The target is the ethyl tert-butyl ether degradation protein EthD from Haliscomenobacter.

Target sequence: MYQLIFLYPPPADVEQFEADFAAHLVLLHEKAGIPAASKPYTLTKFMPTPDGALVYYLMLTLHFESAEALDAAAESKAMQEVGTDVYRISTGGVPAILMGNTE

Starting minibinder sequence: SKSLPQQLFETFQQIYMVLLRRGKIDDDEAILEAIREKMSPEQIELLREIAKEMGGDDDEGDSIEKVVDFLLDIFENGKFLSLFAKLRKKQ

Folding the sequences together gives this model.
Amino acid sequence: MYQLIFLYPPPADVEQFEADFAAHLVLLHEKAGIPAASKPYTLTKFMPTPDGALVYYLMLTLHFESAEALDAAAESKAMQEVGTDVYRISTGGVPAILMGNTE
Amino acid sequence: SKSLPQQLFETFQQIYMVLLRRGKIDDDEAILEAIREKMSPEQIELLREIAKEMGGDDDEGDSIEKVVDFLLDIFENGKFLSLFAKLRKKQ
Repeated sequence: MYQLIFLYPPPADVEQFEADFAAHLVLLHEKAGIPAASKPYTLTKFMPTPDGALVYYLMLTLHFESAEALDAAAESKAMQEVGTDVYRISTGGVPAILMGNTE
Repeated sequence: SKSLPQQLFETFQQIYMVLLRRGKIDDDEAILEAIREKMSPEQIELLREIAKEMGGDDDEGDSIEKVVDFLLDIFENGKFLSLFAKLRKKQ
């Protein structure tokens, strides 16, 4: 299983970020043709470390069955639009983007 | 220690975020200034190589204007994930 991962730094205005991220998911569902009840992704909200540091607030993981499917998505017009929106909503700082393979 | 492709993508993101906040992502001179301020010569050369691979101009010269035009294309067409994928393969 292959993953495309977005990591968002902690926003100063969490309520605004949550609203922006909800709109971001609507955009993802619309552009990728995903039914509202279907979620081919996972969301992770991070808990602080014992010293109170929080490097990332939220992780969105998109799942793909092959490296070819991941590469095709990365080149798609739908993901070009979704990918641009990542930077609009990442008000806490520069987002991290990762691609991985779960074994 | 970070690899050159990883350093380049992080620098690219920093440039984009700064220009986005200023409303300058389509401003050639703002992009040129950001490249001169934040990118090393090694990062510029790698970016030029990626530009050729992504269907950029095959001209022999390595002018800074070609790098600016490439970043404009990335910004205008949202090619962030495509750029990331290309750089990942340079590891």

All structures and effects on binding described here are computed predictions, with nothing measured in the laboratory.

## Candidate 1: position 13

The first mutation is Q to I at position 13, in the binder's first helix. Q13 lies against target Y87 and V94 and hydrogen bonds to Y87 and the P95 backbone. The candidate scores far below the starting design, which remains the baseline. No reliable binding pose emerges, plausibly because isoleucine's side chain can form neither hydrogen bond.

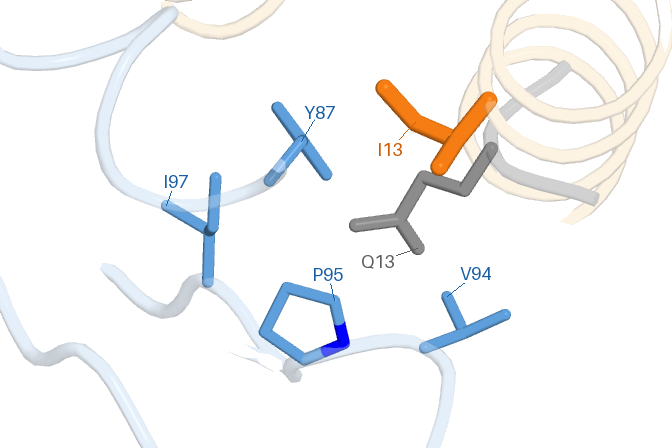
Q to I at position 13, with the old side chain gray, the new one orange, and target Y87, V94, P95 and I97 blue. These views use one predicted model apiece and draw its polar contacts as dashes; the text counts only contacts that most of the models share.

## Candidate 2: position 13

Q to F at position 13 puts an aromatic ring in place of the amide that links target Y87 and P95. This is predicted to be very harmful. The binder again cannot be placed with confidence, suggesting that hydrophobic bulk is no substitute for those polar links.

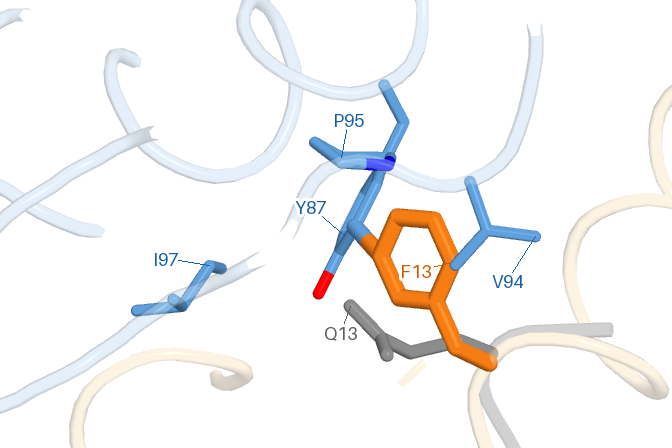
Q to F at position 13, beside target Y87, V94 and P95.

## Candidate 3: positions 82 and 89

The binder's fifth helix takes S to R at position 82 and K to R at position 89. S82 hydrogen bonds to target E75, and K89 forms a salt bridge with target D71. The pair is predicted to be harmless but no improvement, so the baseline stays. R82 rests on target E75 and makes a backbone hydrogen bond with A74, while binder R89 bridges both acids. The new contacts may simply balance the old.

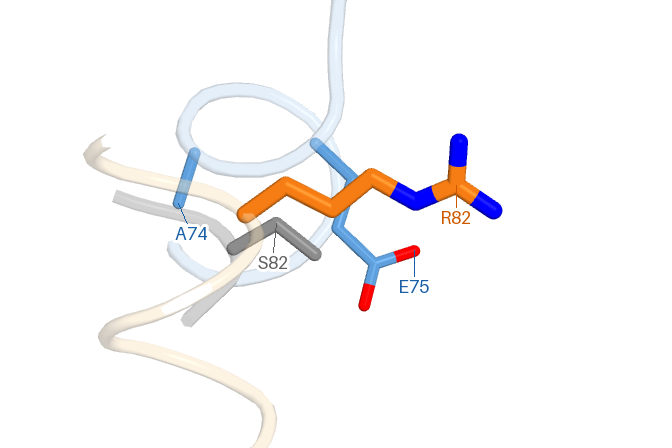
S to R at position 82, with target A74 and E75.

## Candidate 4: positions 9 and 13

F to M at position 9 accompanies Q to E at position 13. In the first helix, F9 leans on target I97, while Q13 bonds to target Y87 and P95. The result is far below the baseline. M9 has no lasting contact, and E13 keeps the Y87 bond but loses the one to P95, probably because a carboxylate cannot donate to a backbone carbonyl. Either mutation could contribute to the drop.

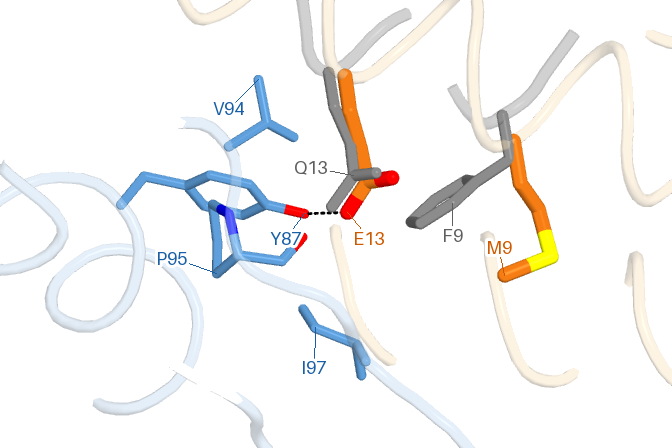
F to M at position 9 and Q to E at position 13, near target Y87, P95 and I97.

## Candidate 5: position 16

Y to R at position 16 replaces a first-helix ring that sits against target Y87. The prediction is strongly harmful, with no dependable pose. Flexible, charged arginine may be a poor replacement for tyrosine's broad ring here.

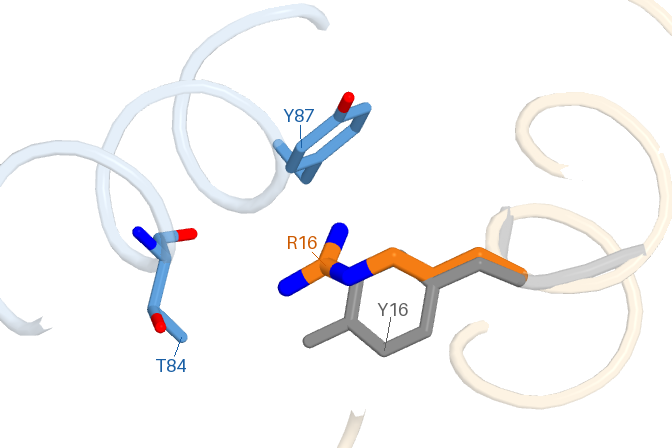
Y to R at position 16, overlaid on the baseline pose beside target T84 and Y87.

## Candidate 6: positions 9 and 85

F to M at position 9 now comes with A to G at position 85. F9 contacts target I97, and A85, in the fifth helix, grazes target M99. This candidate scores below the baseline. Both new residues only brush the target, and binder F84 shifts contact from target M99 to Y87. Thinner packing or a helix loosened by glycine could be responsible.

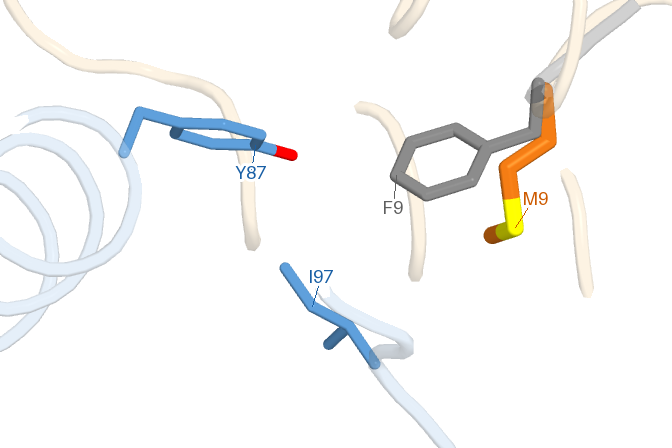
F to M at position 9, with target Y87 and I97.

## Candidate 7: position 84

F to L at position 84 trims a fifth-helix side chain lying across target strand residues I97, L98 and M99. The mutation is predicted to be helpful and enters the baseline. L84 still meets I97 and M99. Binder L81 gains target G83 and binder K86 forms a salt bridge with target E75, although binder F9 leaves I97. The smaller side chain may let the helix settle more comfortably.

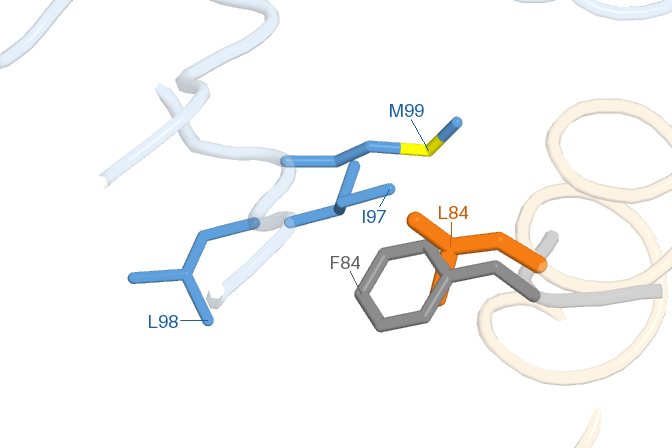
F to L at position 84, against target I97, L98 and M99.

## Candidate 8: position 80

Next is F to M at position 80, where the fifth helix meets target T84 and Y87. It scores level with the baseline and is not kept. Methionine reaches the same residues, so a long nonpolar side chain appears to serve as well as the ring.

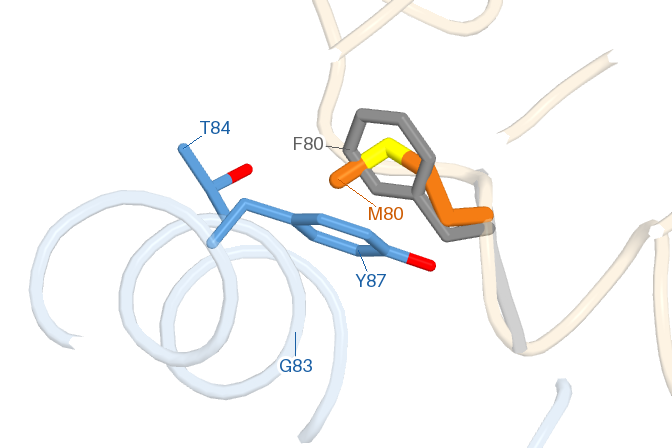
F to M at position 80, near target G83, T84 and Y87.

## Candidate 9: positions 13 and 80

This candidate combines Q to D at position 13 with F to N at position 80. Both original residues touch target Y87, with Q13 also reaching target V94 and P95, and F80 target T84. Together the mutations are predicted to be harmful. D13 retains only Y87. N80 hydrogen bonds to target Y87 and the G83 backbone but gives up T84. The added bonds apparently cannot repay what the shorter side chains lose.

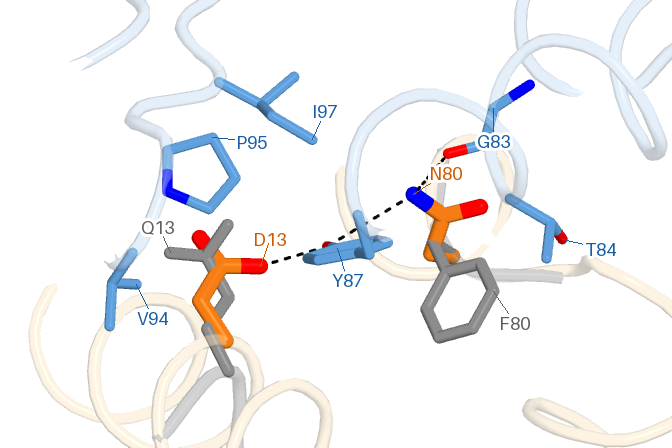
Q to D at position 13 and F to N at position 80, around target G83, T84, Y87 and P95.

## Candidate 10: positions 13 and 89

Q to M at position 13 and K to N at position 89 alter the hydrogen bond partner of target Y87 and P95 and the salt bridge partner of target D71. The pair scores far below the baseline. M13 spreads over target Y87, V94, P95 and I97 without hydrogen bonding, and N89 hardly reaches D71. Lost polar contacts at either site probably outweigh the extra packing.

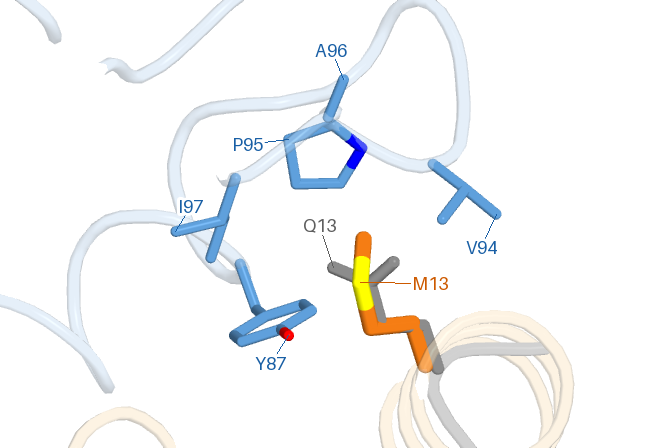
Q to M at position 13, among target Y87, V94, P95 and I97.

## Candidate 11: position 77

N to P at position 77 changes a fourth-helix residue that only skims target Q80. A large harmful effect is predicted. P77 contacts target T84 and the backbone of binder G78 bonds to it, while binder F80 loses it. Proline's rigid backbone may distort the approach to the fifth helix.

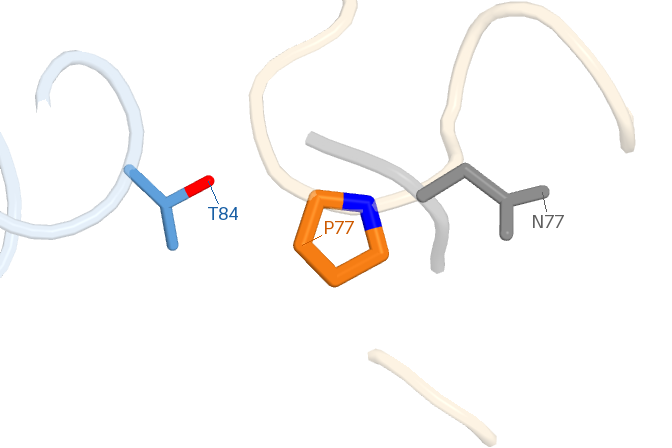
N to P at position 77, next to target T84.

## Candidate 12: positions 16 and 88

Y to N at position 16 is paired with R to K at position 88. Y16 rests on target Y87, and binder R88 forms a salt bridge with target D71 while lying against M99. The candidate falls far below the baseline and yields no trustworthy pose. Loss of the tyrosine may be enough, as in candidate 5, so the lysine's own effect is unknown.

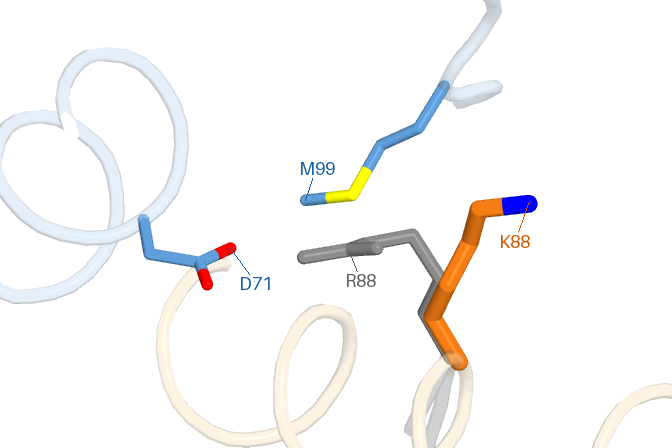
R to K at position 88, with target D71 and M99.

## Candidate 13: positions 20 and 85

The mutations are L to M at position 20, in the first helix, and A to V at position 85. In the current baseline, L20 just grazes target Y87 and A85 sits on target M99. This candidate scores above the baseline and replaces it. M20 packs against target Y87 and R88, and V85 covers target D71, E75 and M99. Fuller packing at one or both sites seems to outweigh contacts lost by binder L81 and S82.

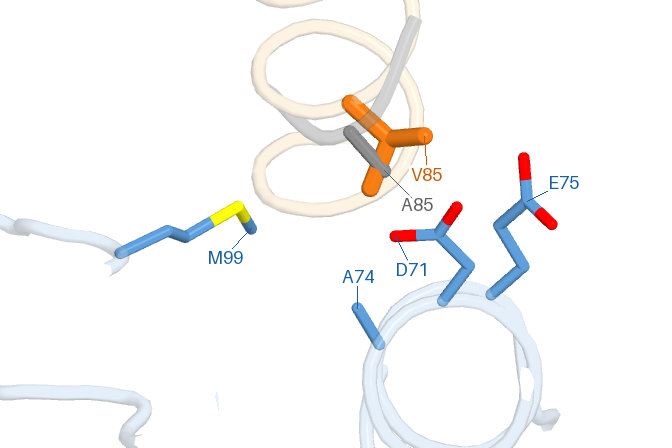
A to V at position 85, facing target D71, A74, E75 and M99.

## Candidate 14: positions 16 and 17

Y to H at position 16 and M to F at position 17 change first-helix neighbours that both touch target Y87, with M17 also on target V94. They are predicted to be very harmful together. The new residues keep those contacts and F17 adds target G93, but binder Q13 stops packing against Y87. The fit around that ring may be disturbed, though the contacts do not fully explain so large a drop.

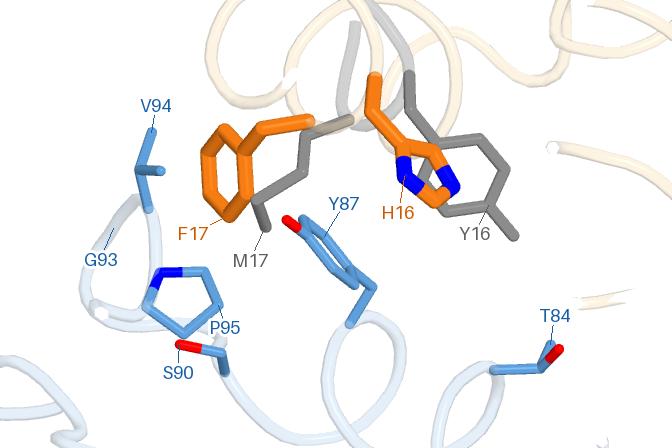
Y to H at position 16 and M to F at position 17, by target Y87, G93 and V94.

## Candidate 15: positions 13 and 20

Here Q to W at position 13 joins M to E at position 20. Q13 bonds to target Y87 and P95, and M20 lies along target Y87 and R88. The combination scores far below the baseline. W13 packs in the same place without either hydrogen bond, and E20 holds no stable contact despite the nearby target arginine. Both losses plausibly matter.

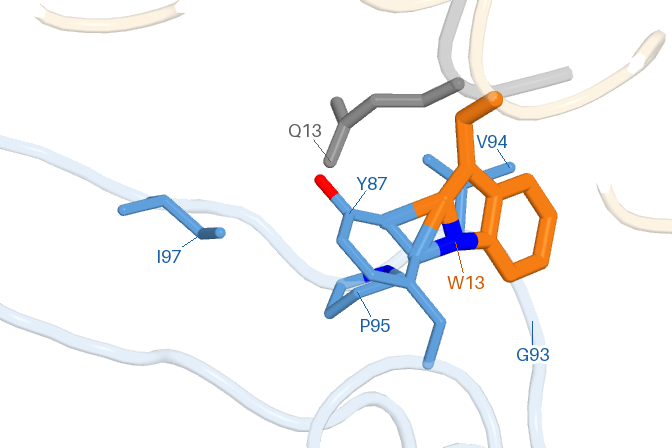
Q to W at position 13, with target Y87, V94 and P95.

## Candidate 16: position 9

F to D at position 9 puts a charge where the binder now only brushes target Y87. The mutation is predicted to be harmful. D9 makes no persistent contact, and binder Q13 loses its bond to the target P95 backbone. F9 may therefore help to position the glutamine one helical turn away.

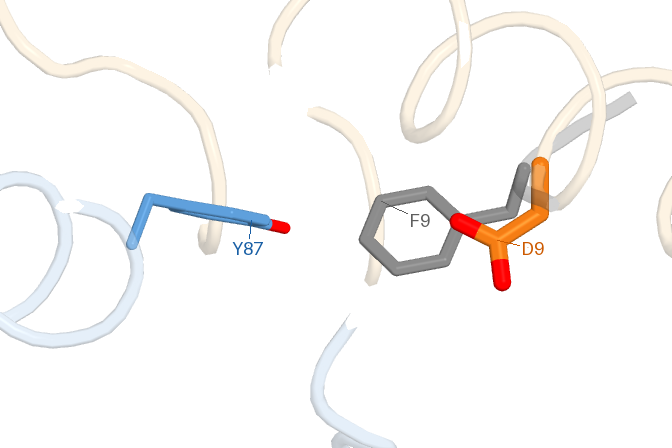
F to D at position 9, near target Y87.

## Candidate 17: position 80

F to L at position 80 exchanges the ring on target T84 and Y87 for a branched side chain. It scores below the baseline. L80 keeps only Y87, and binder V85 loses target M99. Leucine seems to lack the reach that lets phenylalanine or methionine span this site.

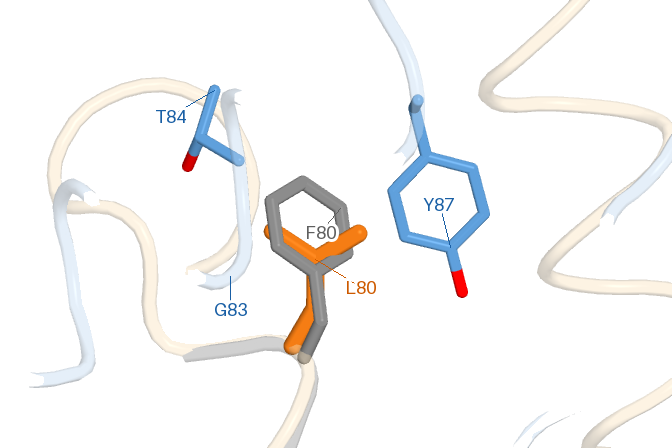
F to L at position 80, beside target G83, T84 and Y87.

## Candidate 18: positions 80 and 81

F to M at position 80 returns with L to A at position 81. F80 spans target T84 and Y87, while L81 nestles among target F6, A74, M79 and I97. The pair is predicted to be harmful. M80 preserves its contacts, but A81 reaches only A74. Since methionine is harmless on an earlier baseline, the emptied hydrophobic pocket is the likelier cause.

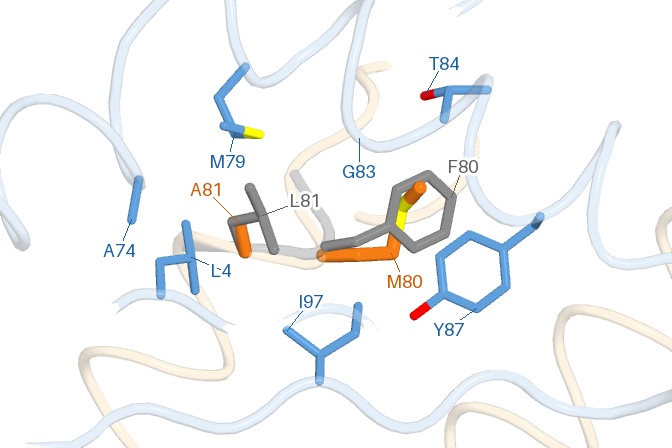
F to M at position 80 and L to A at position 81, with target A74, M79, T84, Y87 and I97.

## The resulting design and the target's preferences

The best design is candidate 13, which scores far above the start and has a confidently predicted interface. It carries F to L at position 84, L to M at position 20 and A to V at position 85.

Final sequence: SKSLPQQLFETFQQIYMVLMRRGKIDDDEAILEAIREKMSPEQIELLREIAKEMGGDDDEGDSIEKVVDFLLDIFENGKFLSLLVKLRKKQ

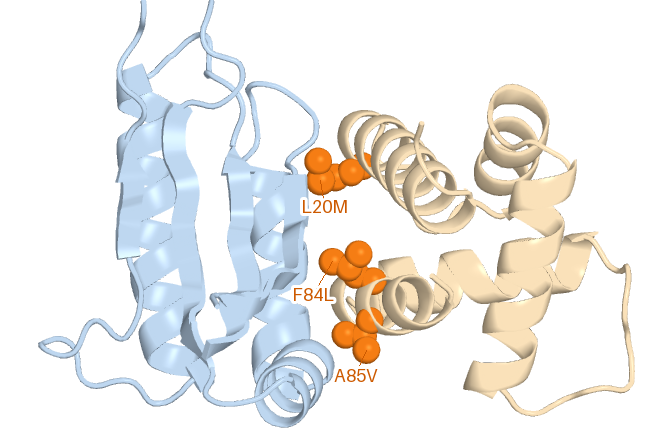
The final complex, with the target pale blue, the binder pale orange and side chains that differ from the start as orange spheres.

The predictions favor a binder that surrounds target Y87 with Q13, Y16, M17, M20 and F80. Glutamine at position 13 appears to have the length and amide chemistry to bond with both target Y87 and the P95 backbone, and every candidate replacing it scores lower. Position 16 favors tyrosine, and position 80 a nonpolar side chain that also reaches target T84, either phenylalanine or methionine. Binder F9 is worth keeping despite its slight direct contact.

Along the binder's fifth helix, the predictions favor leucine at position 81 to fill the hydrophobic pocket, and leucine over phenylalanine at position 84 against target I97 and M99. Binder V85 and M20 are supported only as a pair. Binder R88 and K89 supply positive charge opposite target D71, though further arginines nearby bring no predicted gain.

The changes to avoid are trading the position 13 hydrogen bonds for bulk, shortening the side chains at positions 80 and 81, introducing charge at the first helix's packing positions, and placing proline at position 77.